User: How can a nanobody grip a site made mostly of loops, where small hydrophobic side chains and exposed backbone lie between charged residues? The target is a thioredoxin family protein from a Candidatus Bathyarchaeota archaeon.

Target sequence: MGVNSEMNVKVEVIGVSPPCQRCKTTEENAKKAAEKLAPEGINVEITKLNVAAQETISKYGVLASPAIAINGVVKIMGKVPDASVIERLIRQSITS

Starting nanobody: QVQLQESGGGLVQPGGSLRLSCAASGRTFDLLVDSWFRQAPGKEREFVAVAWYDYGGTFYADSVQGRFTVSRDDAKNTVYLQMNSLKPEDTAVYYCAIIVTYDGDVAERYWGQGTQVTVSS

Structure prediction before any mutation:
Amino acid sequence: MGVNSEMNVKVEVIGVSPPCQRCKTTEENAKKAAEKLAPEGINVEITKLNVAAQETISKYGVLASPAIAINGVVKIMGKVPDASVIERLIRQSITS
Amino acid sequence: QVQLQESGGGLVQPGGSLRLSCAASGRTFDLLVDSWFRQAPGKEREFVAVAWYDYGGTFYADSVQGRFTVSRDDAKNTVYLQMNSLKPEDTAVYYCAIIVTYDGDVAERYWGQGTQVTVSS
């Protein structure tokens, strides 16, 4: 199904470990956005990062939890975004 | 807009202590994160410490674990870095960085201008 790599978007869901409810909701909303975009040929790869991990701090510095990064750019932090907001941010990342 | 005033730096002997302050003023905000970074001459800025007030966690760089403590005074909109058992390698400019929100909106980051800490051997 995801054989067209022309529209690949990497989404990192950044939160605490073990995840709090806000972190879980953010991940669920990212998955909903990915499901909505897949029929349009947009392949979203979702990975999770720990806000307190050395690798996260090296890459993004200190963030508020939860946060969403899209193609290596933090787009929102400190708020649980609705799936429609995440969808819009993903679409914007493709056109810029 | 939020403005940060850092203070508490200076010259101290090895083994000594300092408490850095980062006082916020301006627009009313909710504090989400207090963090500290430092930059020694000729080196890149490095992470020192963080407190996440939303979920209550803290994290420290290995080099300062057990010696440094982050805290805050909610009534004064001031965050602190307590530095104990200071070593010459702690010599650096220390920067506070806070992340705030306004009425639950998207969070914003603010940096202080830095304060010099010198630990003389």
């Amino acid at each position: 199904m995801g054989v067209n790599s022309e529209m690949n978007v990497k989404v990192e869901v950044i939160g605490v470990s073990p995840p709090c409810q806000r972190c879980k909701t953010t991940e669920e909303n990212a998955k909903k956005a990915a499901e909505k975009l897949a029929p349009e040929g947009i392949n979203v790869e979702i990975t999770k990062l720990n806000v307190a991990a050395q690798e996260t701090i090296s890459k993004y510095g200190v963030l508020a939890s939860p946060a969403i990064a899209i193609n290596g750019v933090v787009k929102i932090m400190g708020k649980v975004p609705d799936a429609s907001v995440i969808e819009r941010l993903i679409r914007q990342s493709i056109t810029s | 807009q939020v403005q940060l005033q850092e203070s508490g730096g200076g010259l101290v002997q090895p083994g000594g202590s300092l408490r850095l302050s980062c006082a916020a003023s301006g627009r009313t905000f909710d504090l989400l994160v207090d963090s500290w970074f430092r930059q020694a001459p000729g080196k890149e800025r490095e992470f020192v410490a963080v407190a996440w007030y939303d979920y209550g966690g803290t994290f420290y760089a290995d080099s300062v674990q057990g010696r440094f403590t982050v805290s805050r005074d909610d009534a004064k909109n001031t965050v602190y870095l307590q530095m104990n058992s200071l070593k010459p390698e702690d010599t650096a400019v220390y920067y506070c960085a806070i992340i705030v929100t306004y009425d639950g909106d998207v969070a914003e980051r603010y940096w202080g201008q830095g304060t010099q800490v010198t630990v003389s051997s």

Advisor: It has to fit the nonpolar surface while satisfying the polar groups it covers. Here every structure, and every verdict on whether binding rises, falls or holds, is computed rather than measured. Numbering runs sequentially along each chain, without an antibody scheme. Each design is built on and compared with the best so far, called the template.

User: In the binder's CDR3, I99 rests against target L63, A64 and M77, and R109 hydrogen-bonds to the target's V62 backbone. Does I99M+R109L compromise binding?

Advisor: Yes, severely in the prediction, which no longer places the binder reliably. Leucine's side chain cannot make that hydrogen bond, and methionine may fit differently, but their effects cannot be separated.

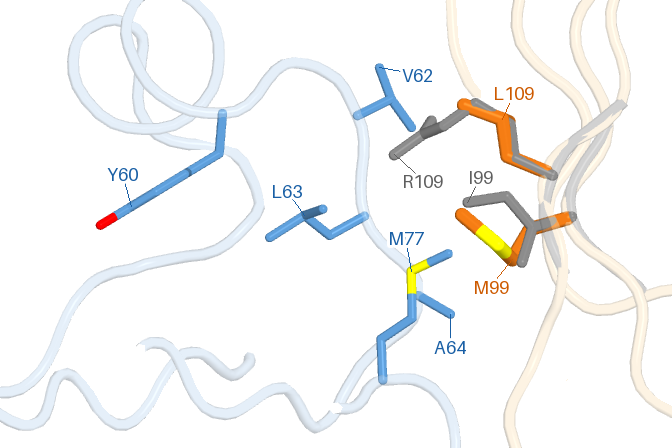
I99M+R109L laid onto the earlier pose near target V62, L63, A64 and M77, with old side chains gray, new ones orange and target residues blue. In every panel, a dashed line is a polar contact in that particular model; the text goes by what most predictions agree on, which may be fewer bonds.

User: CDR3's A107 lies against target M77. Tell me if A107G compromises binding.

Advisor: It doesn't; predicted binding strengthens, and this becomes the template. G107 makes a backbone-to-backbone hydrogen bond with M77, probably because losing the methyl lets the chains approach. Target K79 gains a salt bridge with binder D105 and contact with V106, though binder Y55 slips off target S65.

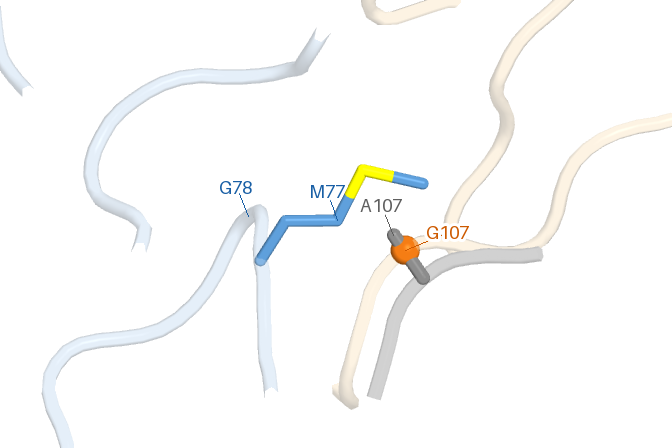
A107G beside target M77 and G78.

User: CDR1's V33 touches target A64, and G107 has that backbone bond. Would V33F+G107L bind better or worse than the template?

Advisor: Far worse, by prediction, with no trustworthy binding position. Both swaps add bulk at close contacts, so either could keep the surfaces apart.

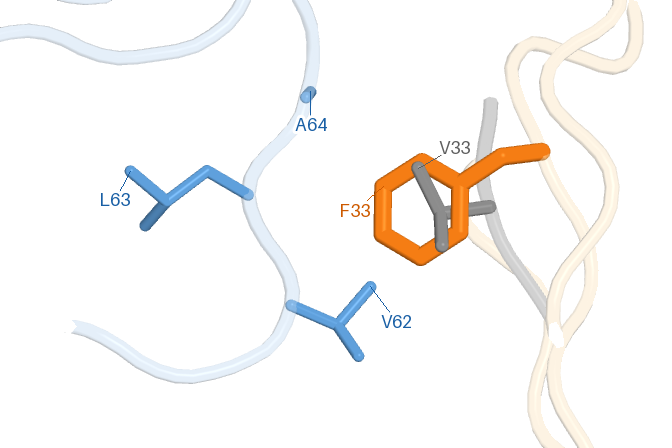
V33F near target V62, L63 and A64.

User: CDR2's D54 now only grazes target R22 and S65, while I99 meets L63, A64 and M77. Is D54H+I99W deleterious?

Advisor: Yes, it is predicted to be highly deleterious, and the arrangement of the complex becomes uncertain. Tryptophan may be too large for isoleucine's space, though losing the negative charge near R22 could contribute.

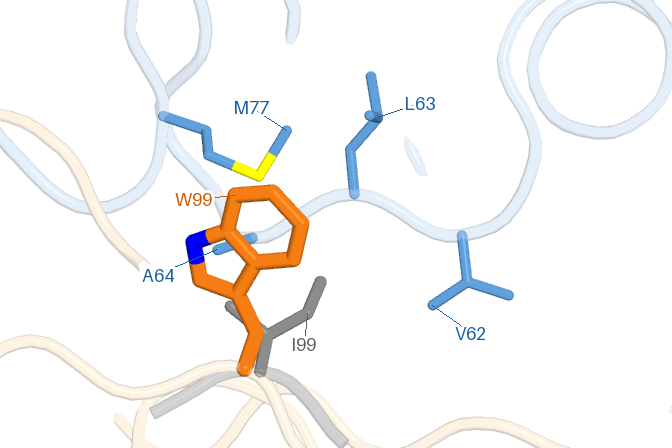
I99W beside target V62, L63, A64 and M77.

User: Binder S35 sits against target V62, and CDR3's G104 brushes K79. How does S35L+G104W alter recognition?

Advisor: Predicted recognition worsens sharply, leaving no dependable model of the contacts. Leucine may crowd V62, or tryptophan may disturb the loop.

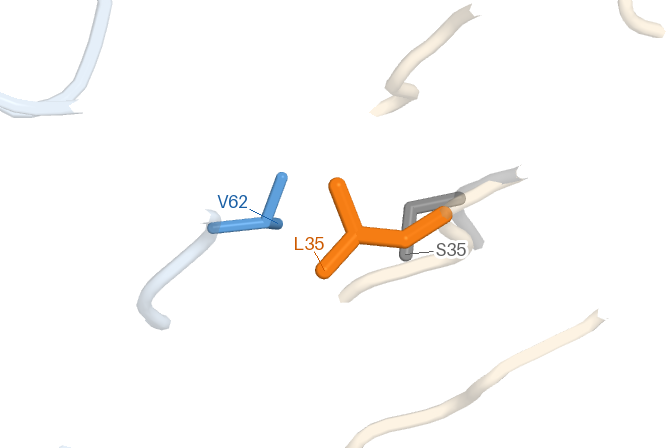
S35L laid onto the earlier pose beside target V62.

User: CDR2's G57 has no lasting target contact, while CDR3's V106 leans on target I76 and K79. Does G57L+V106P compromise binding?

Advisor: No, it is a predicted improvement and the new template. P106 keeps both contacts, and L57 skims target V16. Binder Y55 now contacts target C20 and S65 and hydrogen-bonds to the S65 backbone, while D105 loses its salt bridge. Proline may stiffen CDR3 and leucine may settle CDR2, but neither can be credited separately.

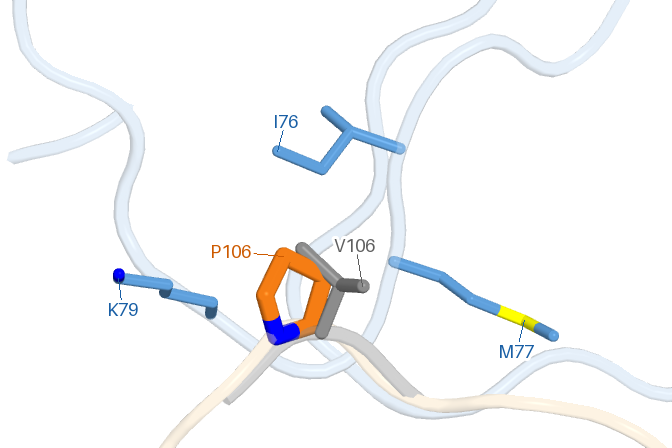
V106P beside target I76, M77 and K79.

User: In CDR3, T101 makes no steady contact, and D105 only skirts target G78 and K79. Tell me if T101S+D105G compromises binding.

Advisor: It doesn't; binding is expected to strengthen, so both swaps join the template. S101 still lacks a steady partner and G105 stays at the fringe, so contacts do not explain the gain. The loop may simply adopt its bound shape more easily.

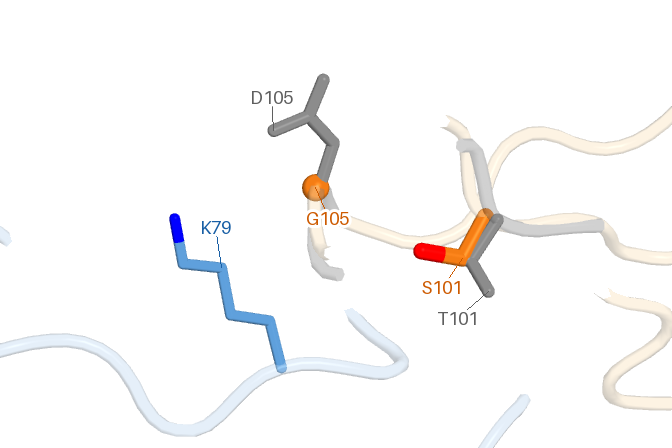
T101S+D105G with target K79.

User: I99 still contacts target L63, A64 and M77. Would I99P bind better or worse?

Advisor: Much worse, according to the prediction. P99 touches V62 and M77, and CDR3's contacts shift: S101 reaches M77, G105 bonds to its backbone, and P106 trades I76 and K79 for target K75. Binder L32 also loses A64. With methionine and tryptophan both appearing in poorer designs, isoleucine's shape seems to matter beyond its hydrophobicity.

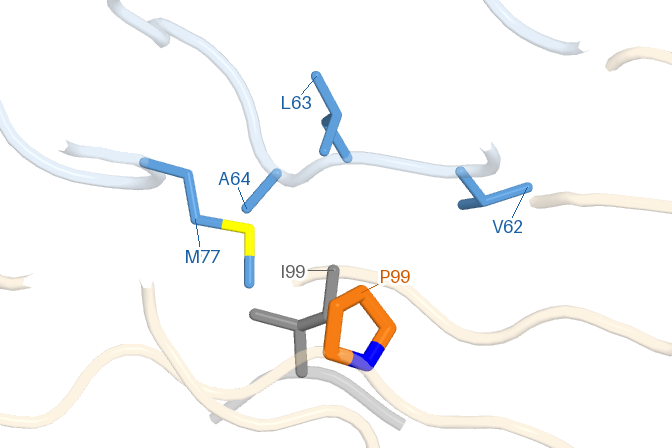
I99P near target V62, L63, A64 and M77.

User: Returning to binder V33, against target A64, is V33Y deleterious?

Advisor: Yes, strongly so in the calculation, which finds no convincing placement. This swap stands alone, suggesting that an aromatic ring does not fit here, as the earlier phenylalanine design also hinted.

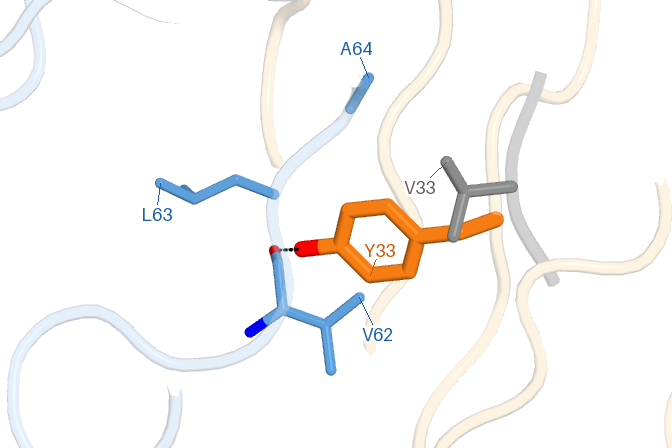
V33Y near target V62, L63 and A64.

User: How does S35R, at the binder's serine against target V62, alter recognition?

Advisor: Modelled recognition worsens greatly. R35 still touches V62, but framework F37 and F47 lose it, and F47 also loses target I57. New contacts, binder W52 with V62 and F59 with target A52, do not compensate. Arginine, perhaps like leucine earlier, seems too big to share this space with the framework rings.

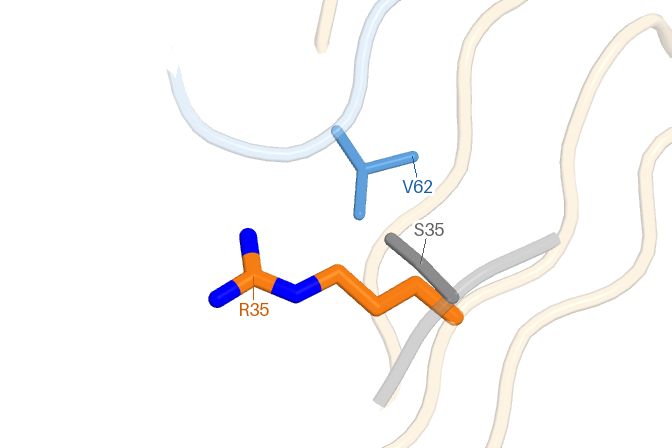
S35R beside target V62.

User: V33 touches target A64, whereas CDR2's Y53 has no consistent partner. Does V33T+Y53W compromise binding?

Advisor: No, it about matches the template in the prediction, and neither swap is kept. T33 retains A64, plausibly because threonine is shaped like valine, and W53 finds no steady contact either.

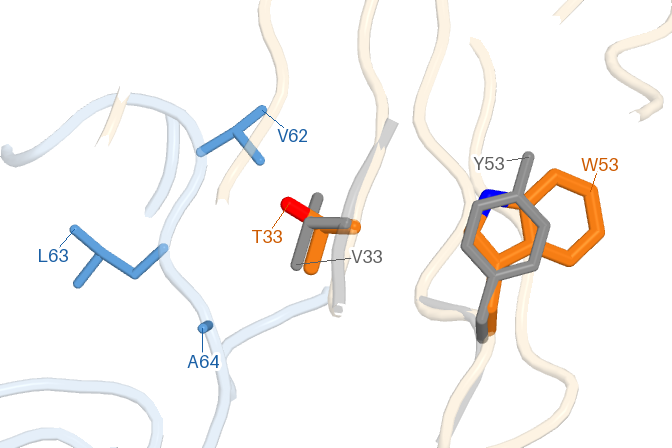
V33T+Y53W, with target V62, L63 and A64.

User: In this template, D54 forms a salt bridge with target R22. Y55 lies against V16, C20 and S65 and hydrogen-bonds to R22 and the S65 backbone. Tell me if D54L+Y55F compromises binding.

Advisor: Yes, predicted binding is compromised. F55 keeps the ring contacts but neither hydrogen bond, and L54 merely brushes R22. This edge of the site apparently rewards polar partners, though the carboxylate's and hydroxyl's shares are unresolved.

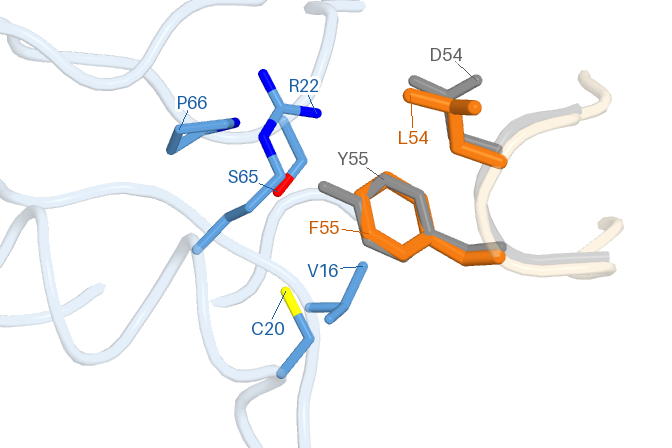
D54L+Y55F among target V16, C20, R22, S65 and P66.

User: V33 contacts target A64, and CDR3's Y102 has no stable contact. Would V33T+Y102F bind better or worse?

Advisor: Neither; it is computed to be about the same, so the template stays. T33 again holds A64, and F102 remains unengaged, which suggests the lost hydroxyl did little.

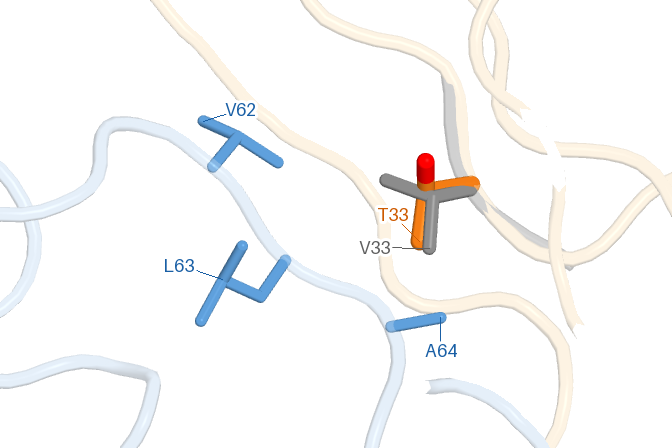
V33T near target V62, L63 and A64.

User: Binder G104 makes only glancing contact with target K79. Is G104N deleterious?

Advisor: No, it is predicted to be neutral and is not adopted. N104 is just as peripheral, so a modest polar side chain seems to have room but little to do.

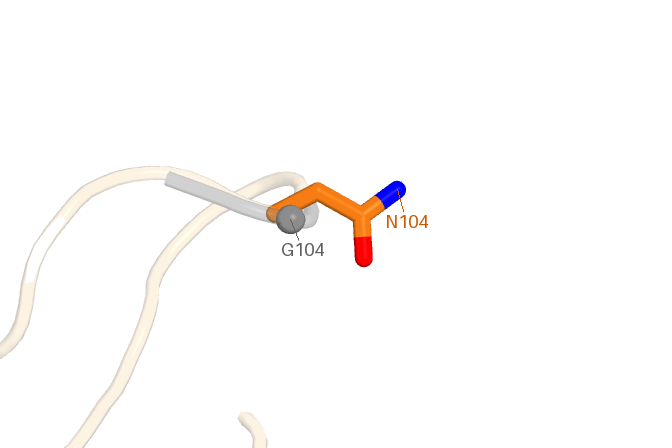
G104N, with no target residue close enough to draw.

User: Binder R109 hydrogen-bonds to the target's V62 backbone and now also rests on M77. How does R109K alter recognition?

Advisor: Predicted recognition is essentially unchanged, and the template keeps arginine. Lysine loses the M77 contact but preserves the hydrogen bond. That suggests a long donor is what counts, consistent with the poorer design containing leucine here.

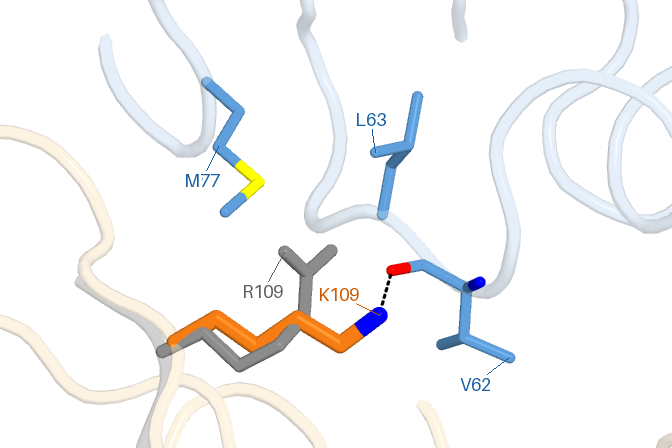
R109K beside target V62, L63 and M77.

User: CDR2's W52 covers target V51 and A52 and hydrogen-bonds to the L63 backbone, while G104 grazes K79. Does W52L+G104N compromise binding?

Advisor: Yes, the prediction is weaker binding. L52 only skims V16, V51 and L63, without the hydrogen bond. Binder F59 gains target A52, and R109 loses M77. Since G104N alone is neutral, the likely cause is losing tryptophan's broad ring and its NH donor.

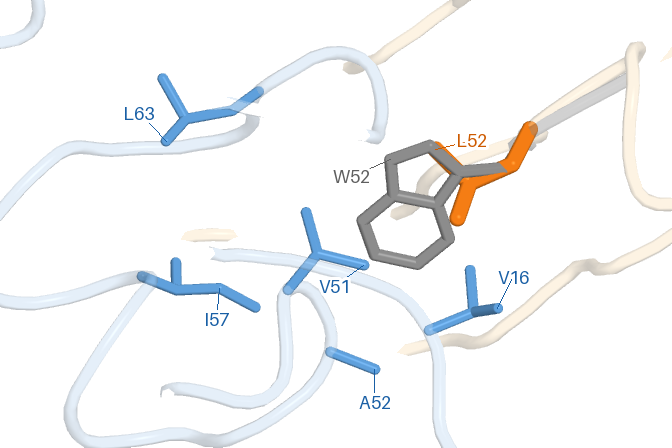
W52L near target V16, V51, A52, I57 and L63.

User: Binder G104 and G105 both lightly touch target K79, and G105 also brushes G78. Tell me if G104N+G105P compromises binding.

Advisor: Yes, predicted binding is heavily compromised. Both residues still graze K79, but P106 loses target I76. Asparagine is tolerated alone, which points to P105. Aspartate and glycine both fit here, whereas consecutive prolines may force an unsuitable turn.

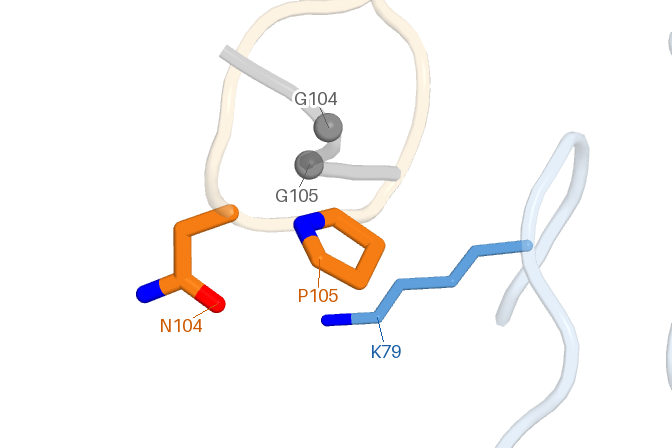
G104N+G105P near target K79.

User: CDR2's F59 rests on target I57, and G104 sits at the edge of K79. Would F59Y+G104N bind better or worse?

Advisor: Neither; the prediction is about level, and the template stands. Y59 keeps I57 and N104 stays marginal. The ring probably does the work, with the hydroxyl adding little.

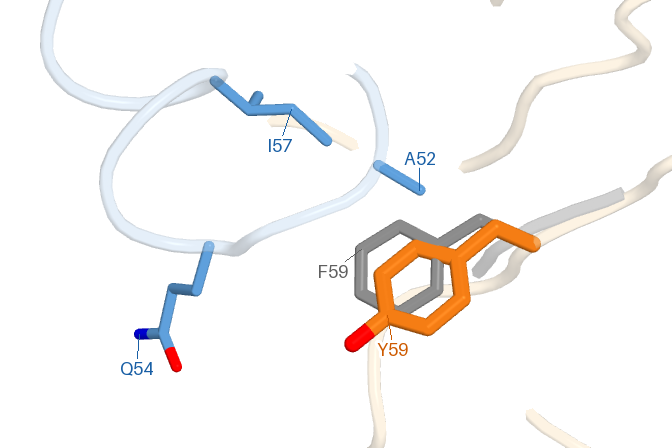
F59Y near target A52, Q54 and I57.

User: Which design comes out best overall?

Advisor: The one carrying G57L+T101S+D105G+V106P+A107G. It is predicted to bind far better than the start, with a confidently modelled interface.

Final sequence: QVQLQESGGGLVQPGGSLRLSCAASGRTFDLLVDSWFRQAPGKEREFVAVAWYDYGLTFYADSVQGRFTVSRDDAKNTVYLQMNSLKPEDTAVYYCAIIVSYDGGPGERYWGQGTQVTVSS

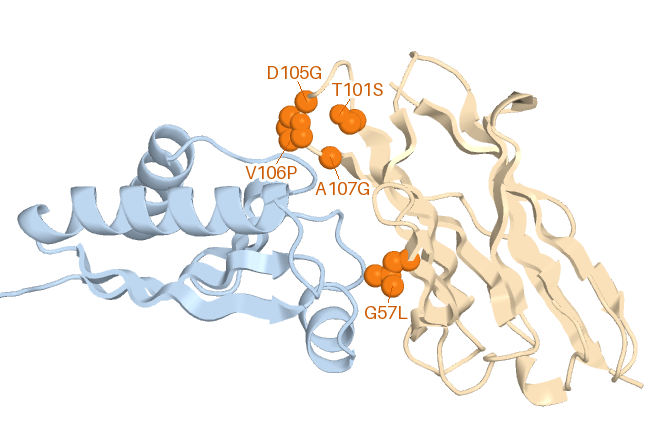
The final complex, with the target pale blue, the binder pale orange and side chains differing from the start as orange spheres.

User: What does this target want from a binder?

Advisor: The predictions favor a snug fit around target V62, L63 and A64. Binder F37, F47, V50 and a small S35 surround V62, while L32, a valine-sized residue at 33 and isoleucine at 99 meet A64. Aromatic rings at 47 and 59 cover target I57.

They also favor hydrogen bonds to the target's backbone: W52 to L63, Y55 to S65, arginine or lysine at 109 to V62, and G107 to M77. Target R22 suits the pairing of D54 and Y55. Beside target I76 and K79, the preferred loop has G105 and P106, although each arrives with another swap and the salt bridge to K79 appears dispensable. Binder positions 53, 102 and 104 tolerate the moderate changes tried.

The predictions argue against aromatics at 33, large side chains at 35, replacing I99, shrinking W52, stripping the polar groups from 54 and 55 together, and proline at 105 next to P106.